The binder covered a broad face of NADPH-dependent 7-cyano-7-deazaguanine reductase from Pseudomonadota, where strands and loops displaying aromatic and proline side chains lay beside a more polar helical stretch. A 75-residue minibinder met this face with two helices.

Target sequence: MIDNSNLQLGQSADIPATPEEARLDRVPNPHSAGEYVARFTCPEFTSICPVTGQPDFAILVIDYVPGQWLVESKSLKLYLTSFRNHGAFHEDCTVAIGKRLAELLEPVYMRIGGYWYPRGGIPIDVFWQTGEMPKNIWLPDQGVAPYRAR

Starting binder: GEDEYYLEYFEYYARTHYELIEELDDDYYNGDDPMTEEEYEELKSMYDKTFDIMREFILEELADNEEYRERVRNY

Folding the sequences together gives this model.
Amino acid sequence: MIDNSNLQLGQSADIPATPEEARLDRVPNPHSAGEYVARFTCPEFTSICPVTGQPDFAILVIDYVPGQWLVESKSLKLYLTSFRNHGAFHEDCTVAIGKRLAELLEPVYMRIGGYWYPRGGIPIDVFWQTGEMPKNIWLPDQGVAPYRAR
Amino acid sequence: GEDEYYLEYFEYYARTHYELIEELDDDYYNGDDPMTEEEYEELKSMYDKTFDIMREFILEELADNEEYRERVRNY
């Protein structure tokens, strides 16, 4: 029926097989550059652990201060979904997503937080940003409670 | 405590999972340019499979808390 190699490449279905094949789109920002913060939260982010081959789970929170461009939300959702079949370490994955979005959108500022599910071990949180946070912008806390093991 | 962290994490994941399924269904059944049935079934299967795996991981962390395990199982 569906050829798995074609679906994994994402060409026939707008469903990318890998993050590298994913198409991210941008749309014009209707407001002035630097005026506000947009937040995307992906509480169900899933990638494949390259060591065990099993899923790793995270909450991703992406904040950016737009310049000329906003990310198109359907393309962002499909891009993040493509990691469910893609092996990457927590740090690699979180930072790679941030960098790709920053390259696409050329924002005034961007940050990403990856809050990884601690499978029987030490939790790992990964934070990346493009530069200095703008002083005249209110940037709310990302709101993800830290792991509190006993 | 630790059990409450795992339960809250799971419940947030689970609510988002069902929102993704609702969005997927709406796009497929009511969208202007819907995906094929095969694409729809593959995405839905991928979402459901990872949700089931997440549930099992959370249930392992809640091994000693039957009240929370029951809540997780009922999602």

All structures and binding outcomes here came from a prediction model, and none was measured. Each round tested one substitution in the working design, the best binder up to that point.

Round 1 tested L20P in the first helix, where Leu20 lay against the target's Glu44. Predicted binding was sharply reduced, and the model found no reliable placement for the binder. Proline lacks a backbone amide hydrogen, so it probably disrupted the helix as well as removing the leucine contact.

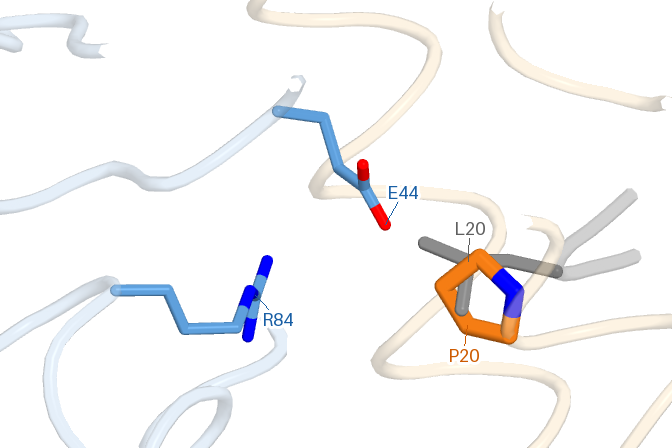
L20P near target Glu44 and Arg84, with the old side chain gray, the new one orange and target residues blue. Throughout, dashed lines are the polar contacts of just the one model drawn; the discussion ignores those that don't recur across predictions.

In round 2, Y12W replaced a first-helix tyrosine that rested on the target's Pro43 and Ile59. The variant was far inferior by the score, and its position on the target was uncertain. The larger indole ring may not have fitted between those residues.

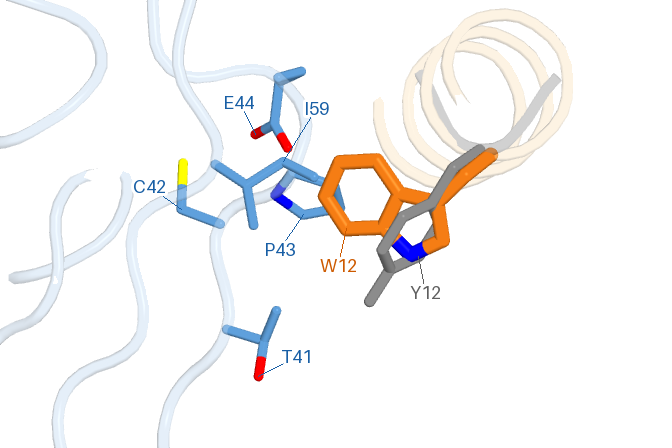
Y12W, overlaid on the earlier pose, near target Pro43, Glu44 and Ile59.

Round 3 made Y9Q. Tyr9 had hydrogen-bonded to the backbone of target Ala58 and nestled against Ile59 and Tyr117. The result was expected to be a weaker binder, with no dependable binding mode. Glutamine can form hydrogen bonds, but likely could not match the ring's reach and flat surface.

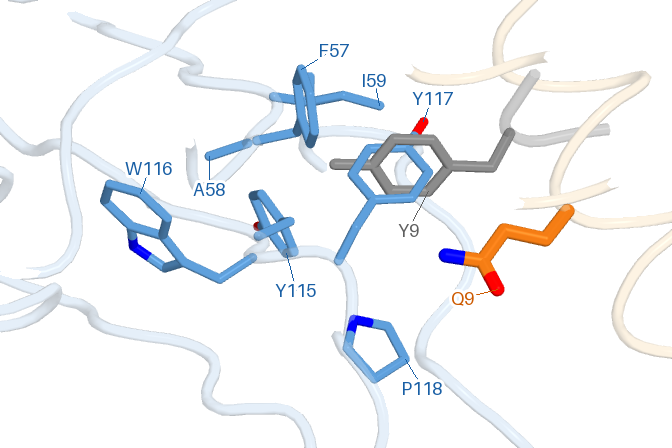
Y9Q among target Ala58, Ile59 and Tyr117.

Round 4 turned to the second helix with Y47G, at a tyrosine covering the target's Thr81 and Arg84. This was predicted to be harmful, and the complex could not be modelled with confidence. Glycine presumably left that patch uncovered and may have loosened the helix.

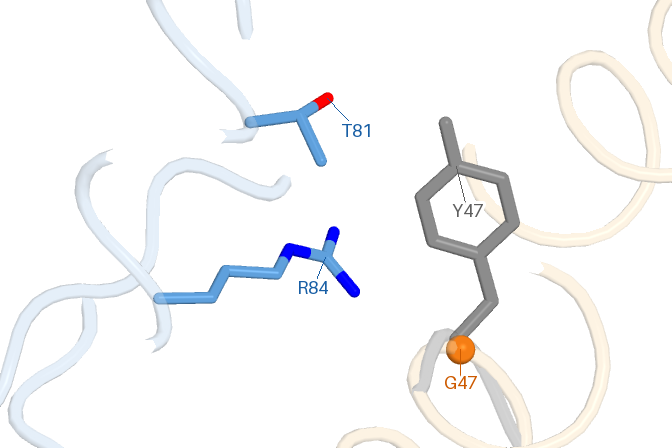
Y47G, overlaid on the earlier pose, beside target Thr81 and Arg84.

F57D followed in round 5. The binder's Phe57, in the second helix, sat against the target's own Phe57, Tyr117 and Arg119. Predicted binding was reduced, and no clear pose emerged. Despite the nearby arginine, a small charged group seemed a poor match for these aromatic neighbours.

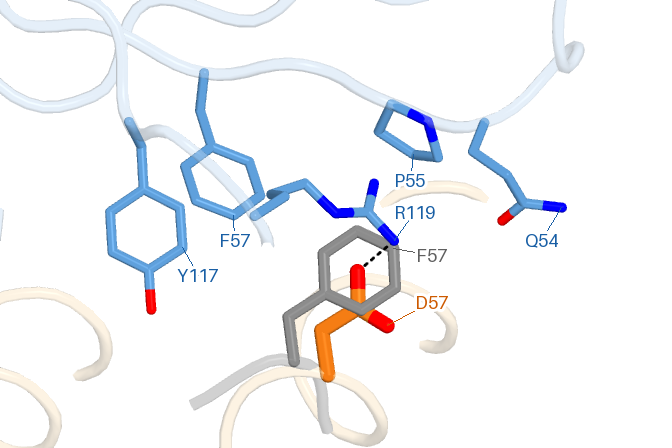
Binder F57D near target Phe57, Tyr117 and Arg119.

Round 6 tried Y13E, where the binder's tyrosine touched target Glu44 and Phe57. A much weaker binder was expected, and the model could not settle on a placement. The substitution removed a ring and likely brought a negative charge close to Glu44.

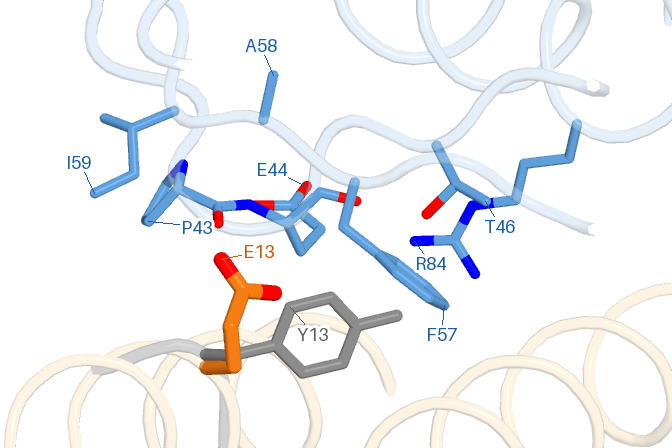
Y13E, overlaid on the earlier pose, near target Glu44 and Phe57.

Round 7 introduced E2R at the start of the first helix, where Glu2 only grazed the target's Tyr147, Arg148 and Arg150. Predicted binding was improved, and E2R entered the working design. Arg2 merely brushed Tyr147, so the contacts did not explain the gain.

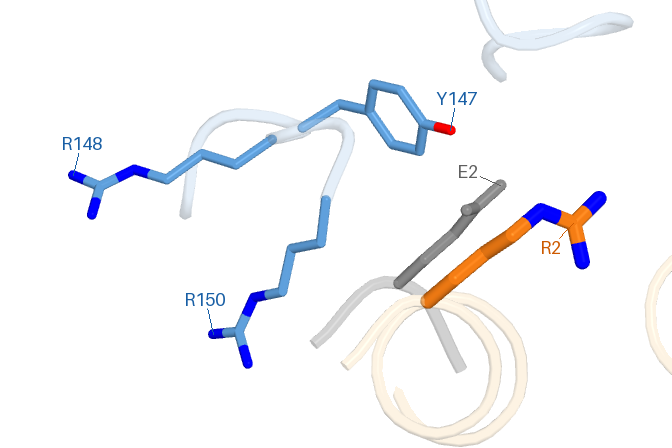
E2R near target Tyr147, Arg148 and Arg150.

In round 8, L43Y altered a second-helix leucine that leaned on the target's Ile15. The variant was inferior by the score. Tyr43 made only glancing contact with target Pro16, and the binder shifted: Tyr6 lost target Tyr117 and Tyr147, while Ile58 lost Tyr117. The longer side chain may have levered the binder out of position.

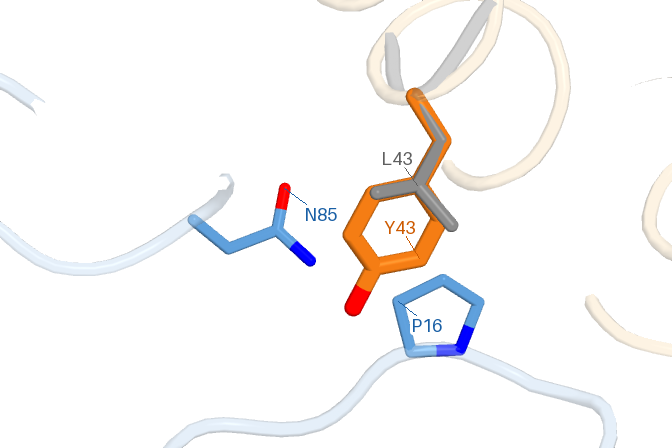
L43Y near target Pro16 and Asn85, with the old binder overlaid on the new pose.

Round 9 made E23V, replacing a first-helix glutamate that formed a salt bridge with the target's Lys77. The substitution was predicted to be harmful. Val23 scarcely reached target Ile15, and the binder also lost Thr16's contact with Pro43 and Tyr47's hydrogen bond to Thr81. The charge pair had probably helped anchor this end of the helix.

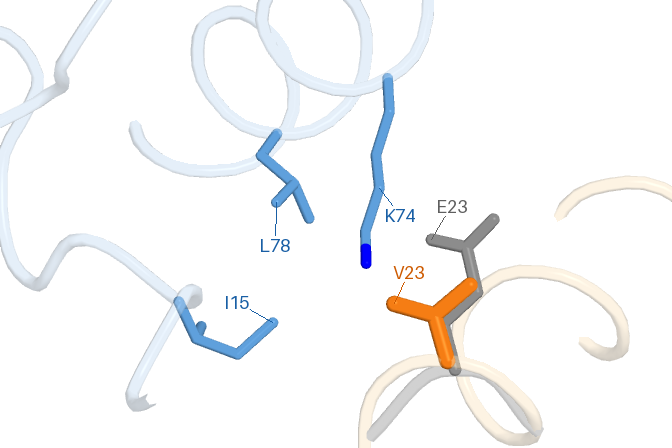
E23V near target Ile15, Lys74 and Leu78, with the old binder overlaid on the new pose.

Round 10 tested D27I one helical turn further on, where Asp27 paired with the target's Lys74. Predicted binding was reduced. Ile27 settled against target Ile15 in a shifted pose, with binder Tyr5 and Tyr6 leaving Tyr147 and Thr16 leaving Pro43. The new hydrophobic contact apparently did not repay these losses and the missing salt bridge.

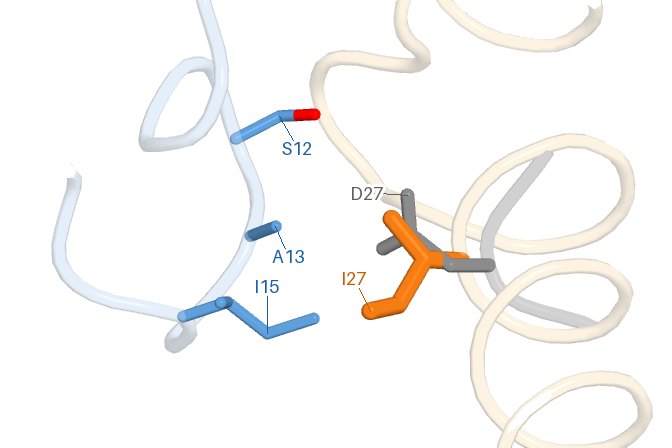
D27I near target Ser12, Ala13 and Ile15, with the old binder overlaid on the new pose.

F57G came in round 11. Besides touching target Phe57, Tyr117 and Arg119, the binder's Phe57 made a backbone hydrogen bond to Tyr117. The variant was expected to be a weaker binder. Gly57 held no consistent contact, and binder Tyr47 lost its hydrogen bond to Thr81. As with aspartate, the missing ring was the likely cause.

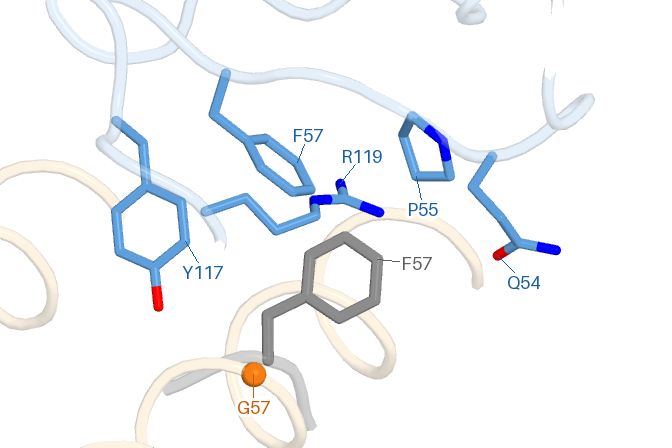
Binder F57G near target Phe57, Tyr117 and Arg119.

Round 12 placed F57W at the same site, among those three target residues. Predicted binding was essentially unchanged, and the working design kept phenylalanine. Trp57 retained target Phe57 and Arg119, and binder Tyr9 gained contact with target Phe57, but Trp57, Tyr6 and Ile58 all lost Tyr117. Together, the three variants suggested that this position needed an aromatic ring, with no benefit from extra size.

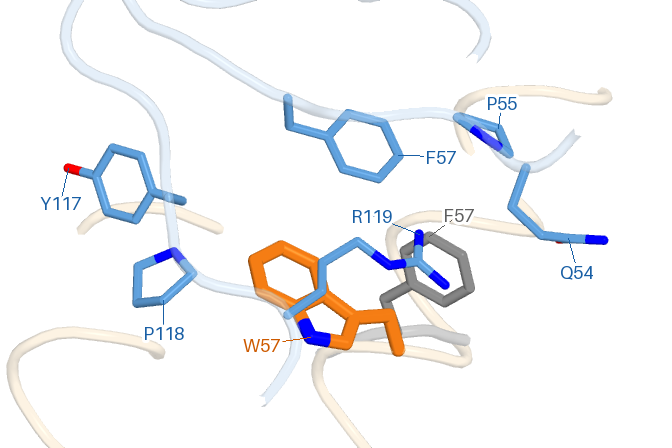
Binder F57W near target Phe57, Tyr117 and Arg119.

In round 13, E42H changed a second-helix glutamate that only skimmed the target's Ile15. By the score, the result was inferior. His42 pressed against Ile15 and the binder moved, bringing Tyr5 to target Ala149 and His17 into a hydrogen bond with Glu44. However, binder Tyr6, Tyr9 and Tyr12 lost Tyr147, Ile59 and Pro43, respectively, which probably outweighed the gains.

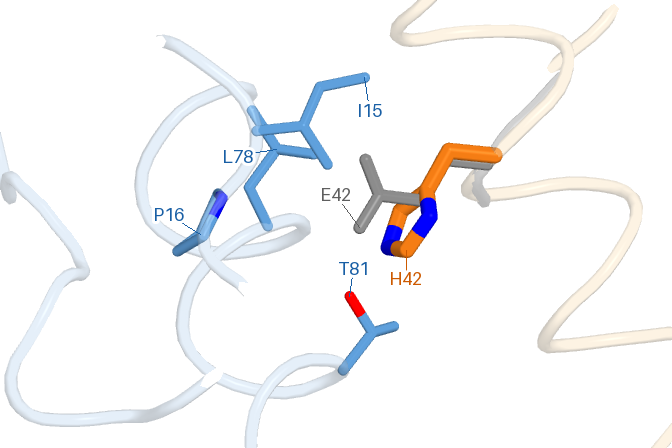
E42H near target Ile15 and Pro16, with the old binder overlaid on the new pose.

Round 14 made M54E in the second helix, where Met54 lay against target Phe57 and Tyr117. This was predicted to be very harmful, leaving no trustworthy pose. Burying a carboxylate against two aromatic rings was likely costly.

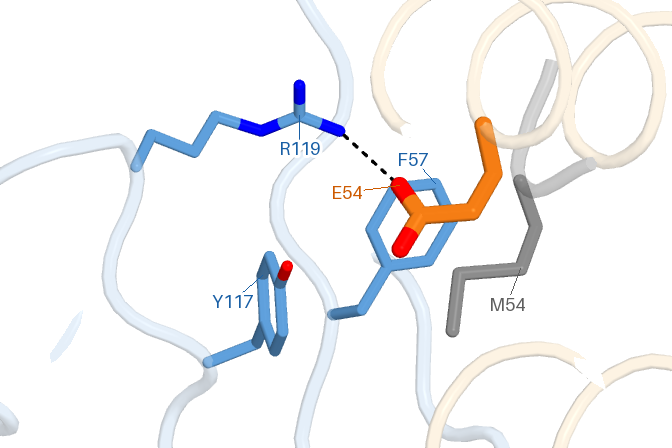
M54E near target Phe57, Tyr117 and Arg119.

Round 15 tried D27S at the aspartate paired with target Lys74. A weaker binder was expected. Ser27 had no lasting target contact, although the binder's Asp33 took up a salt bridge with Lys74. Since both hydrophobic and small polar replacements fell short, the negative charge seemed to matter at position 27 itself.

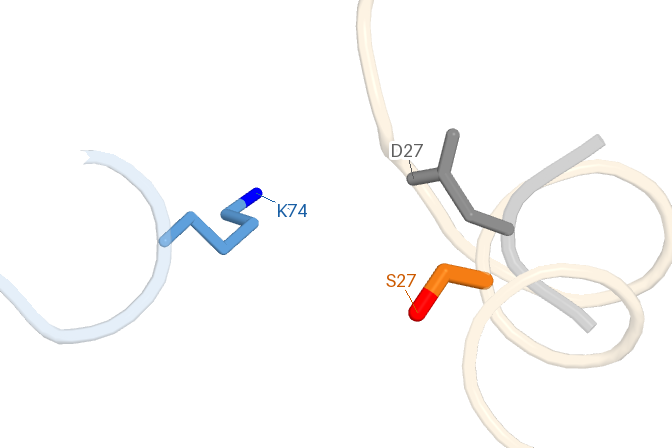
D27S beside target Lys74.

Round 16 tested T16G in the first helix, where Thr16 rested on the target's Pro43 and Glu44. Predicted binding was greatly improved, and T16G joined the working design. Gly16 made only faint contact with those residues, while binder Glu23 added packing against Lys77 to its salt bridge. Glycine usually destabilizes helices, but removing the branched threonine may have relieved crowding and let the helix seat better.

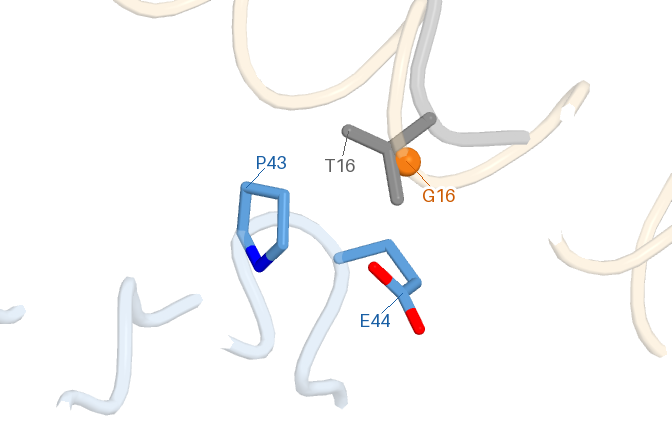
T16G beside target Pro43 and Glu44.

The best design overall carried E2R+T16G. It had a confidently modelled interface and was expected to be a much stronger binder than the starting design.

Final binder: GRDEYYLEYFEYYARGHYELIEELDDDYYNGDDPMTEEEYEELKSMYDKTFDIMREFILEELADNEEYRERVRNY

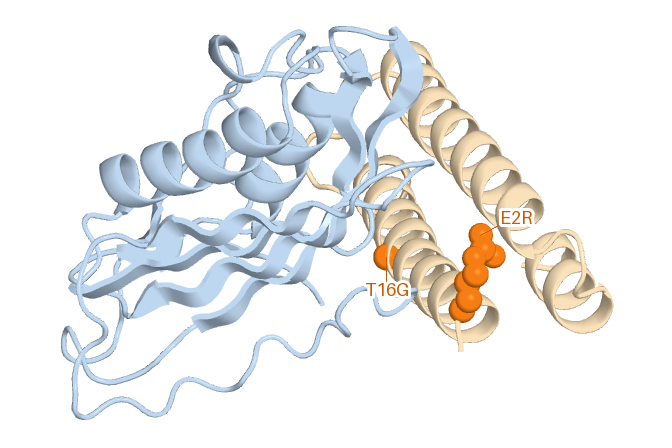
The final complex, with the target pale blue, the binder pale orange and the substituted positions shown as orange spheres.

For this target, the predictions favored an aromatic and hydrophobic centre. Binder Tyr9, Tyr12 and Tyr13 covered the target's Pro43, Glu44, Phe57, Ile59 and Tyr117, while Met54 and an aromatic residue at 57 met target Phe57 and Tyr117 from the second helix. Binder Tyr47 suited Thr81 and Arg84, and Leu43 suited Ile15. Tyr5 and Tyr6 contacted the target's Tyr147, though neither was substituted. At the edge, the model preferred acidic residues at 23 and 27, facing the target's Lys77 and Lys74. It also favored glycine over threonine at 16 and, for unclear reasons, arginine over glutamate at 2.

The predictions disfavored acidic residues at binder positions 13, 54 and 57, proline at 20, and larger side chains at 12 and 43. They also went against new contacts with the target's Ile15 that came at the price of displacing the first helix's tyrosines.